# Editing a minibinder against an NAD-dependent protein deacetylase

The target is an NAD-dependent protein deacetylase from the Terrabacteria group.

Target sequence: MNAKENIYEKAAELIEKSKKTIVLTGAGISTESGIPDFRSPGTGLWEKMDPMEALSTRVLYNDPIKFYNNGFKILLSMKDAKPNKAHYILAQLEQEGLISGVITQNIDNLHQKAGSHKVFEVHGQTRTGSCINCGEVVSIDLLNSKVEKNEIPPKCDKCNGILRPDVVMFGDPMPEDFERAWREAESSDLMVVIGSSLTVSPVNFLPGLVKHLIIINKSETPEDRRADVVIRESASEALSTILAYLKIAKN

Starting binder sequence: MSEEEFVRELRRILREEGAVEAFRFMLEWIMRERRRGRGHHHRLIYPPDGADDEALEEAIFRVIEQLER

The predicted pose of the binder on its target:
């Protein structure tokens, strides 16, 4: 059956034909869950402080009071967010074998909360912290409890070293999940980008490793011209429509 | 490609094509080396969100310094 000229039908056909599809997500997939895109002008949240200053290793280590009174509270604010329909659809596609996993720029834990199993967190996550001396891993809640008792910087109970959140910040080493994401992208023949402007290094280099590209993003990206499909809709609407075409093709 | 050839080519790309292309070249080389069991001691740092050319250049020069020691 010849495909109709419809971008959603074409996207579904690409996913069906692909031997291995990897998904890359950014802040745009989580806006419907109530997590603002902190980089957007006009949100107001970052107008009062520079995010580079609030969430950097320089501030974390040289002015921990500033870090824990500002950047850290932002990290904690995501704790109660709930997955939206886009997150659940991706978990379903993984379960059905139509995607191999999700590479995410997000630290909001929503892919996992929706049931995704293969999630590569290239900017870390907000569930844990670690001791920089001995590597002891603690819950973010334990780390926060020490901060609330004015233990700043919070200290490791085992070795008295400094505890920090497991979020990747400027100046940190490249995380293992970035290397895993790179290898996943290299072995994939299709990437679906959802809610990412593709302007953040080094994550923005990952689409170049994959021959075929679907972009779902409300704003333009640098990869639009070479993408096979570009969809300017919300993640929830676009994924719902693509899923409907995937079910029709099976029938 | 030897480390010396890599550094020479990385410097050329940075000079002639700019920081973004040089950073891409460096990432590709590092990932190939790690896949082959080489280069585990290369410490690539994460540039800032929305990094300008200066931040990318800083990350590039840190890798060059590690290799030229």
């Amino acid at each position: 059956m010849n495909a109709k000229e419809n971008i959603y039908e074409k996207a579904a056909e690409l996913i069906e034909k692909s031997k291995k599809t990897i998904v890359l997500t950014g802040a745009g997939i989580s806006t419907e869950s109530g997590i603002p895109d902190f980089r957007s002008p006009g949100t107001g949240l970052w107008e009062k402080m520079d995010p580079m200053e609030a969430l950097s290793t320089r501030v974390l280590y040289n002015d921990p009071i500033k870090f824990y009174n500002n950047g850290f509270k932002i990290l904690l604010s995501m704790k109660d967010a709930k997955p939206n329909k886009a997150h659940y659809i991706l978990a379903q596609l993984e379960q059905e074998g139509l995607i191999s996993g999700v590479i995410t720029q997000n630290i909001d834990n929503l892919h996992q909360k929706a049931g995704s199993h293969k999630v590569f967190e290239v900017h870390g996550q907000t569930r844990t912290g670690s001791c920089i001396n001995c590597g002891e891993v603690v819950s973010i809640d334990l780390l926060n409890s020490k901060v609330e008792k004015n233990e700043i910087p919070p200290k490791c109970d085992k070795c008295n070293g400094i505890l920090r959140p497991d979020v990747v910040m400027f100046g940190d080493p490249m995380p293992e999940d970035f290397e895993r994401a790179w290898r996943e992208a290299e072995s994939s023949d299709l990437m679906v980008v959802i809610g990412s402007s593709l302007t953040v290094s080094p994550v923005n280099f990952l689409p170049g490793l994959v021959k075929h590209l679907i972009i779902i993003n409300k704003s333009e990206t640098p990869e639009d011209r070479r993408a096979d499909v570009v969809i300017r809709e919300s993640a929830s609407e676009a994924l719902s429509t693509i899923l409907a075409y995937l079910k029709i093709a099976k029938n | 490609m030897s480390e010396e050839e890599f550094v020479r080519e990385l410097r050329r790309i940075l000079r002639e094509e700019g920081a973004v292309e040089a950073f891409r070249f460096m990432l590709e080389w590092i990932m190939r080396e790690r896949r082959r069991g080489r280069g585990h001691h290369h410490r690539l740092i994460y540039p800032p969100d929305g990094a300008d050319d200066e931040a990318l250049e800083e990350a590039i020069f840190r890798v060059i310094e590690q290799l030229e020691r």

Every structure and every effect on binding described here comes from computation, with no experiment behind it.

## F23->Y

Q: What does adding a hydroxyl to F23, in the binder's second helix, do?

A: The candidate outperforms the start in silico and becomes the parent sequence. Tyrosine keeps the ring against the target's P202 and F205. Binder L27 gains contact with P202, while binder Y46 loses target P175 and P202. The hydroxyl has no evident partner to explain the gain.

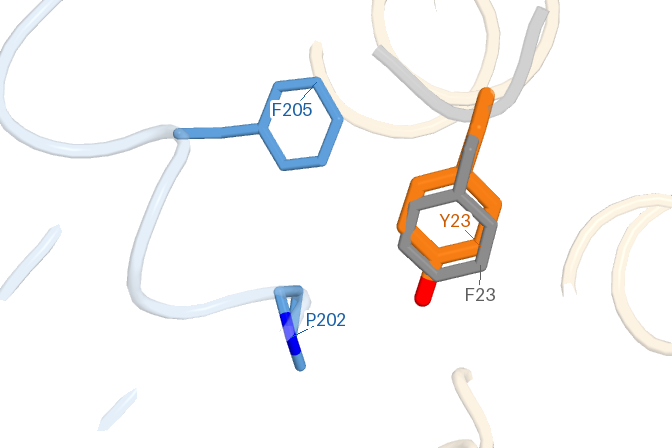
F23->Y beside target P202 and F205, with the old side chain gray, the new one orange and target residues blue. In every panel, a dashed line is a polar contact in that particular model; some don't hold up in repeat predictions, and the text doesn't count them.

## M31->G/R43->Y

Q: How does glycine in the second helix fare alongside tyrosine in the binder's loop?

A: The pair ranks far lower. M31 lay against target F178, E179 and W182, and R43 against target P173, but the candidate cannot be placed reliably. Glycine removes hydrophobic bulk and may loosen the helix, though either edit could be responsible.

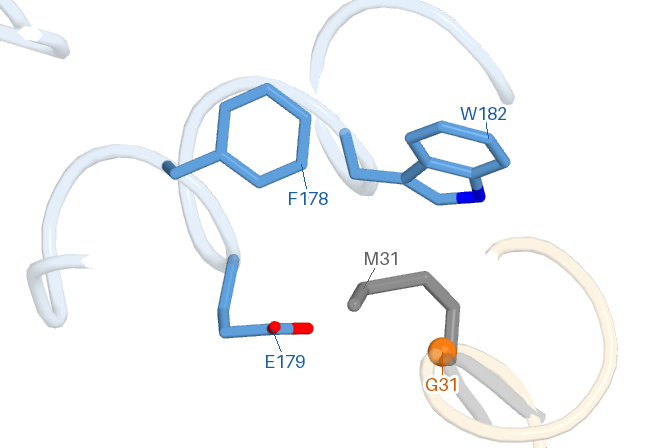
M31->G beside target F178, E179 and W182.

## E28->Q/P47->V

Q: What if the helix loses a charge and a loop proline becomes valine?

A: This candidate underperforms badly in silico. Q28 loses the glutamate's contact with target W182, while V47 stays against target S201 and adds a backbone hydrogen bond to it. Binder V20 and M31 lose target F205 and E179, respectively, so reduced helix contact may outweigh the new bond.

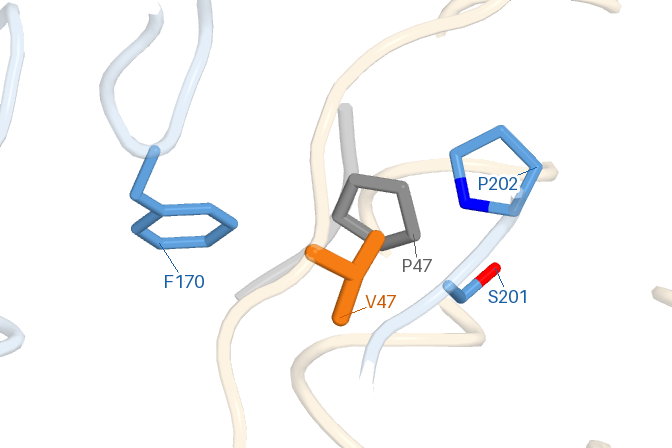
P47->V with target F170, S201 and P202.

## L27->M/Y46->F

Q: What comes of methionine in the helix and one less hydroxyl in the loop?

A: The result ranks much lower. M27 keeps the leucine's contacts and adds target F178. F46 retains the tyrosine's packing and backbone bonds but cannot hydrogen-bond to target R39. That loss or methionine's flexibility might matter, but their effects are not separated.

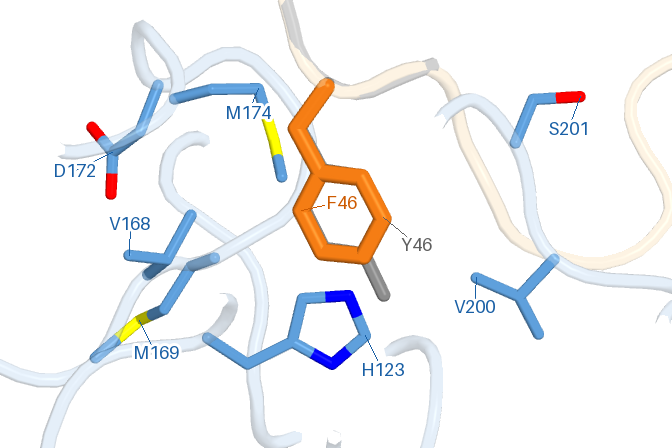
Y46->F among target residues including H123, V168, M174 and V200.

## R34->E/L44->F

Q: How about reversing a helix charge and enlarging a loop leucine?

A: Together they rank lower. R34's salt bridge with target E179 gives way to two neighboring negative charges, a plausible penalty. F44 keeps the backbone bond to target M174 but loses target F178, which may also contribute.

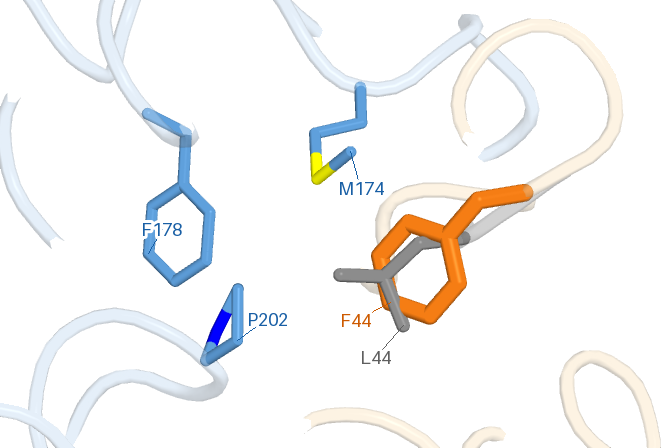
L44->F near target M174, F178 and P202.

## Y46->I

Q: What happens when isoleucine replaces the loop tyrosine?

A: The ranking is essentially unchanged. I46 keeps the backbone bonds to target G171 and D172 and touches target M174 and P202. It gives up the hydrogen bond to target R39 and most of the ring's contacts, suggesting these are dispensable.

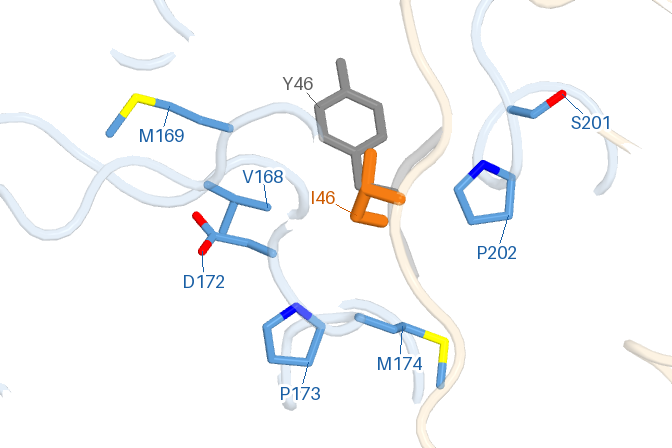
Y46->I with target residues including D172, M174 and P202.

## D49->N

Q: Does neutralizing this loop aspartate matter?

A: The candidate ranks about level with the parent sequence and is not kept. Here D49 only grazes target R39, M52, F170 and V200, so there is probably little to lose. N49 rests against M52.

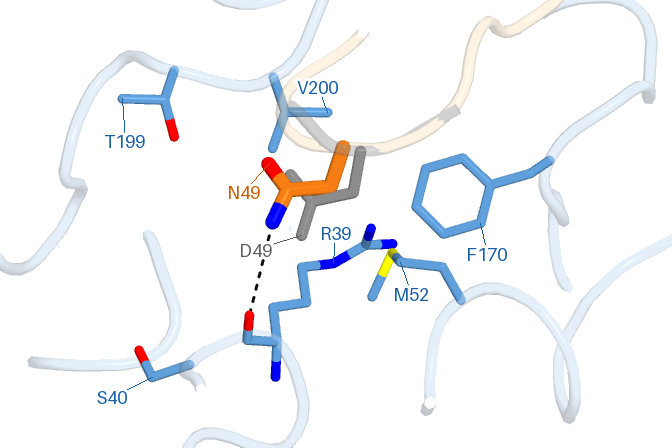
D49->N near target R39, M52, F170 and V200.

## Y46->P

Q: What happens when proline replaces the loop tyrosine?

A: Proline ranks higher and joins the parent sequence. It touches only target M174, shedding the tyrosine's hydrogen bonds. Elsewhere, binder I45 reaches target D172, binder D49 meets target V200, and binder G50 forms a backbone hydrogen bond with target T199. Proline's rigid backbone may shape the loop to its neighbors' advantage.

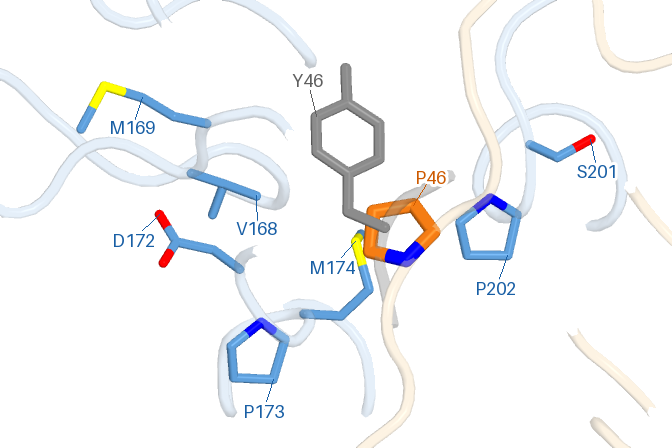
Y46->P with target residues including D172, P173 and M174.

## Y23->I/L27->V

Q: How do two smaller, beta-branched residues fare in the second helix?

A: They underperform heavily in silico, leaving the binder's placement uncertain. Y23 and L27 both covered target P202 and F205, with L27 also against target W182. The replacements may cover that surface less fully, and beta-branching tends to suit helices less well.

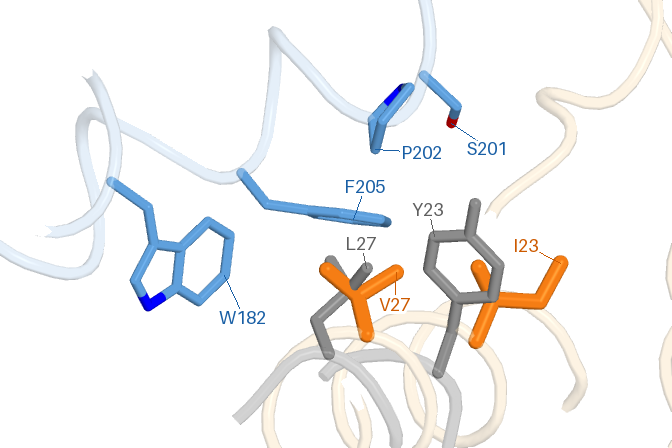
Y23->I/L27->V by target W182, S201, P202 and F205.

## L27->F/M31->I

Q: What about a ring at binder position 27 and a branch at 31?

A: The ranking falls far lower, and no dependable arrangement emerges. L27 and M31 both met target W182 in a largely nonpolar patch. Both replacements are hydrophobic too, which suggests that shape matters at one or both positions.

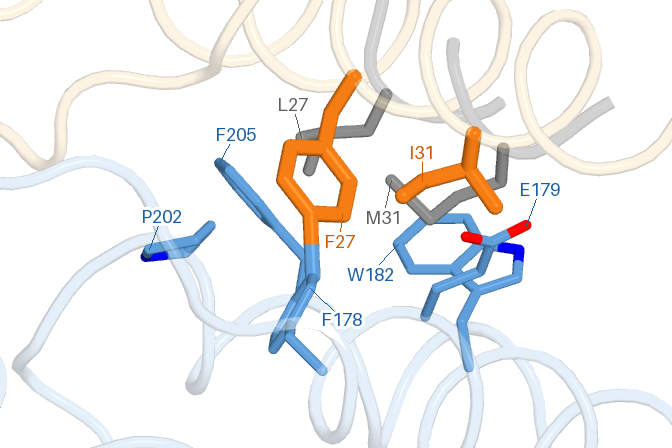
L27->F/M31->I with target F178, E179, W182, P202 and F205.

## P47->Y

Q: What does tyrosine do in place of the loop's P47?

A: It ranks far below the parent sequence. Proline sat against target S201, whereas the candidate has no trustworthy docked position. Added bulk or lost rigidity could be the cause.

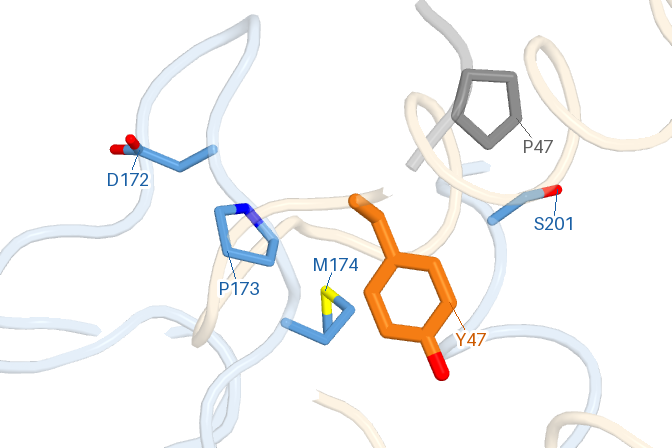
P47->Y laid onto the earlier design's pose, with target D172, P173, M174 and S201.

## I45->T

Q: How does a smaller, polar side chain fare at loop position 45?

A: Threonine underperforms by a wide margin in silico. I45 lay along target G171, D172 and P173. The binder now sits differently, with T45 just brushing target W182, so isoleucine's packing may help locate the loop.

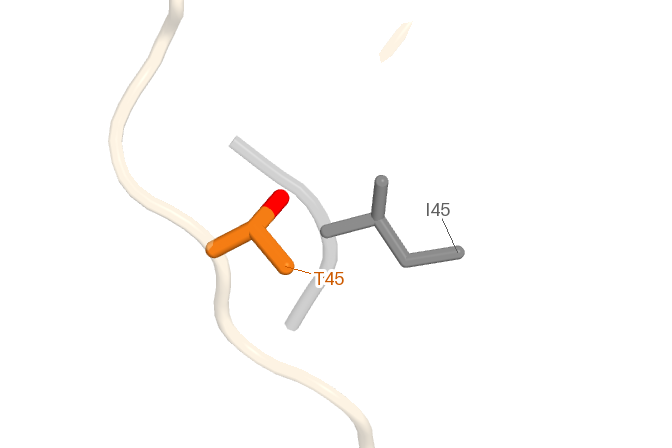
I45->T with the old binder laid onto the new pose and no target residue close enough to draw.

## H42->I/L44->I

Q: What follows from putting two more isoleucines in the loop?

A: The candidate outperforms the parent sequence in silico, and both edits carry forward. Position 42 has no consistent target contact before or after. I44 keeps the leucine's packing and backbone bond with target M174 but loses target F178. These contacts do not explain the improvement.

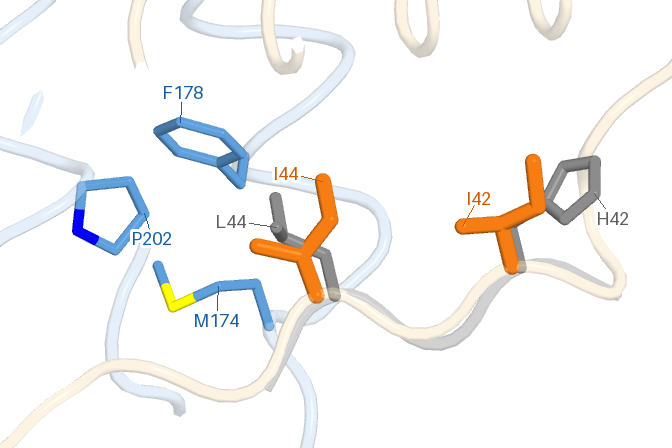
H42->I/L44->I with target M174, F178 and P202.

## D49->N

Q: What does neutralizing D49 do in the current loop?

A: This time it ranks far lower. In this parent sequence, D49 forms a salt bridge with target R39 and touches target F170 and V200. Asparagine cannot supply the charge, and the binder shifts, bringing N49 to target M174. The same edit apparently costs more once the aspartate is engaged.

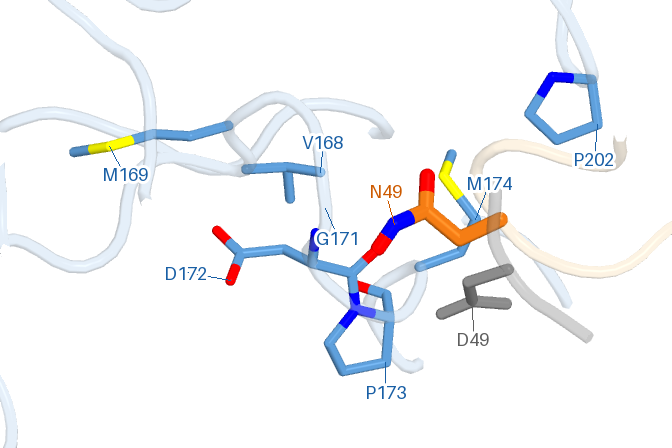
D49->N with the old binder laid onto the new pose, near target residues including G171, D172 and M174.

## L27->T

Q: How does threonine compare with leucine in the second helix?

A: It underperforms sharply in silico. T27 keeps target W182 and F205 but trades target P202 for F178. Binder V20 and D49 also lose packing contacts. A small polar residue seems poorly matched to this hydrophobic surface.

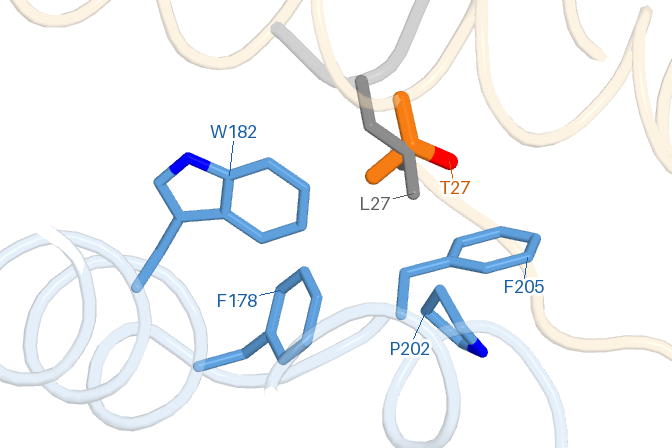
L27->T among target F178, W182, P202 and F205.

## D49->V/L56->Y

Q: What about valine in the loop with tyrosine in the third helix?

A: The combination ranks lower. L56 scarcely reached target S201, whereas Y56 hydrogen-bonds to it and meets target F205. V49 touches target P41 in place of R39, F170 and V200, and binder G50 loses its bond to target T199. The loop's losses, including the salt bridge, may outweigh the tyrosine's gains.

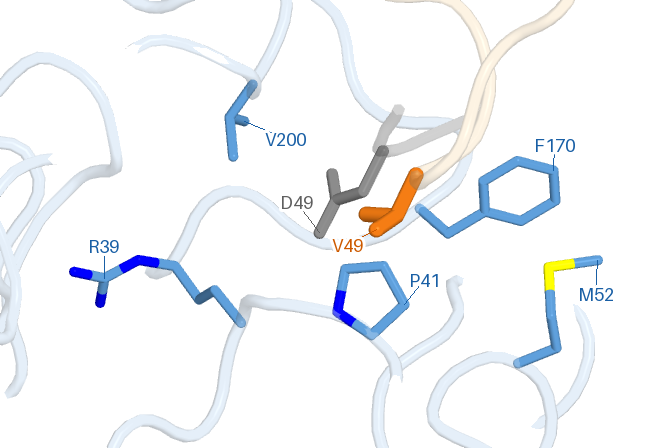
D49->V near target R39, P41, M52, F170 and V200.

## Y23->I/L27->V

Q: How does this helix pair fare with binder I42 and I44 in place?

A: Again it ranks much lower. I23 keeps target F205 but loses target P202, while V27 retains the leucine's partners and adds target F178. Binder G50 loses its bond to target T199, hinting that helix edits can disturb the loop.

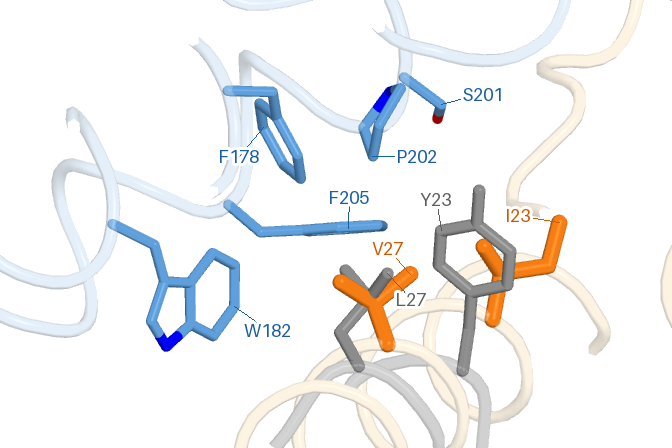
Y23->I/L27->V with target F178, W182, S201, P202 and F205.

## I45->H/P47->T

Q: What do histidine and threonine bring to the loop?

A: They rank about the same, and the parent sequence stays. H45 keeps target D172 and P173 but loses G171. T47 keeps the contact with target S201 and adds hydrogen bonds to its backbone, while binder D49 loses target F170. Gains and losses may cancel.

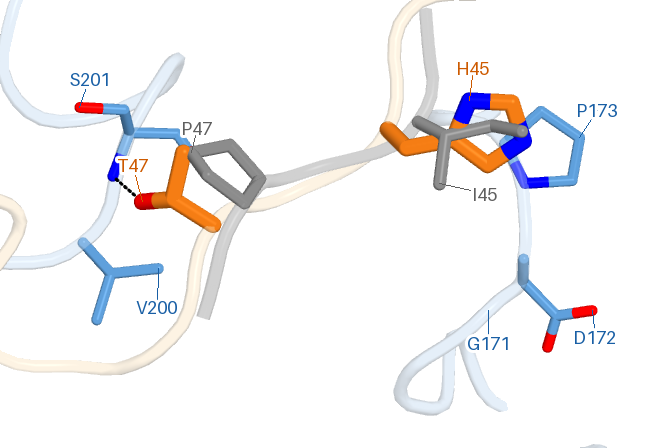
I45->H/P47->T beside target G171, D172, P173, V200 and S201.

## The final sequence

The best candidate overall carries F23->Y/H42->I/L44->I/Y46->P. It ranks far higher than the start, and its interface is predicted with confidence.

Final binder sequence: MSEEEFVRELRRILREEGAVEAYRFMLEWIMRERRRGRGHHIRIIPPPDGADDEALEEAIFRVIEQLER

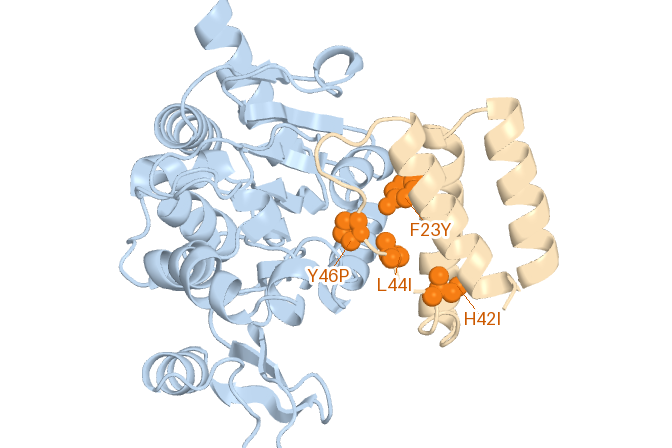
The whole final complex, with the target pale blue, the binder pale orange and side chains that differ from the start as orange spheres.

## What this target wants

The predictions favor a helix that covers the target's F178, W182, P202 and F205, with tyrosine at binder position 23, leucine at 27 and methionine at 31. Around them, binder V20 and R24 meet target F205, binder E28 meets target W182, and binder R34 and R35 face the target's acidic E179 and E186. Every candidate that replaces L27 or M31 ranks far lower, although only L27->T is tested alone.

In the loop, they favor binder I44 bonded through its backbone to target M174, with its companion edit I42, and binder I45 lying along target G171 to P173. Proline suits binder positions 46 and 47, and at 46 it beats side chains that touch more of the target. Binder D49 supplies a negative charge for target R39, and binder G50 a backbone bond to target T199.

The predictions argue against threonine at binder position 27 or 45, tyrosine at 47, and removing the charge at 49 once it pairs with target R39. Paired edits also caution, less directly, against isoleucine at binder position 23, glycine at 31 and an acid at 34.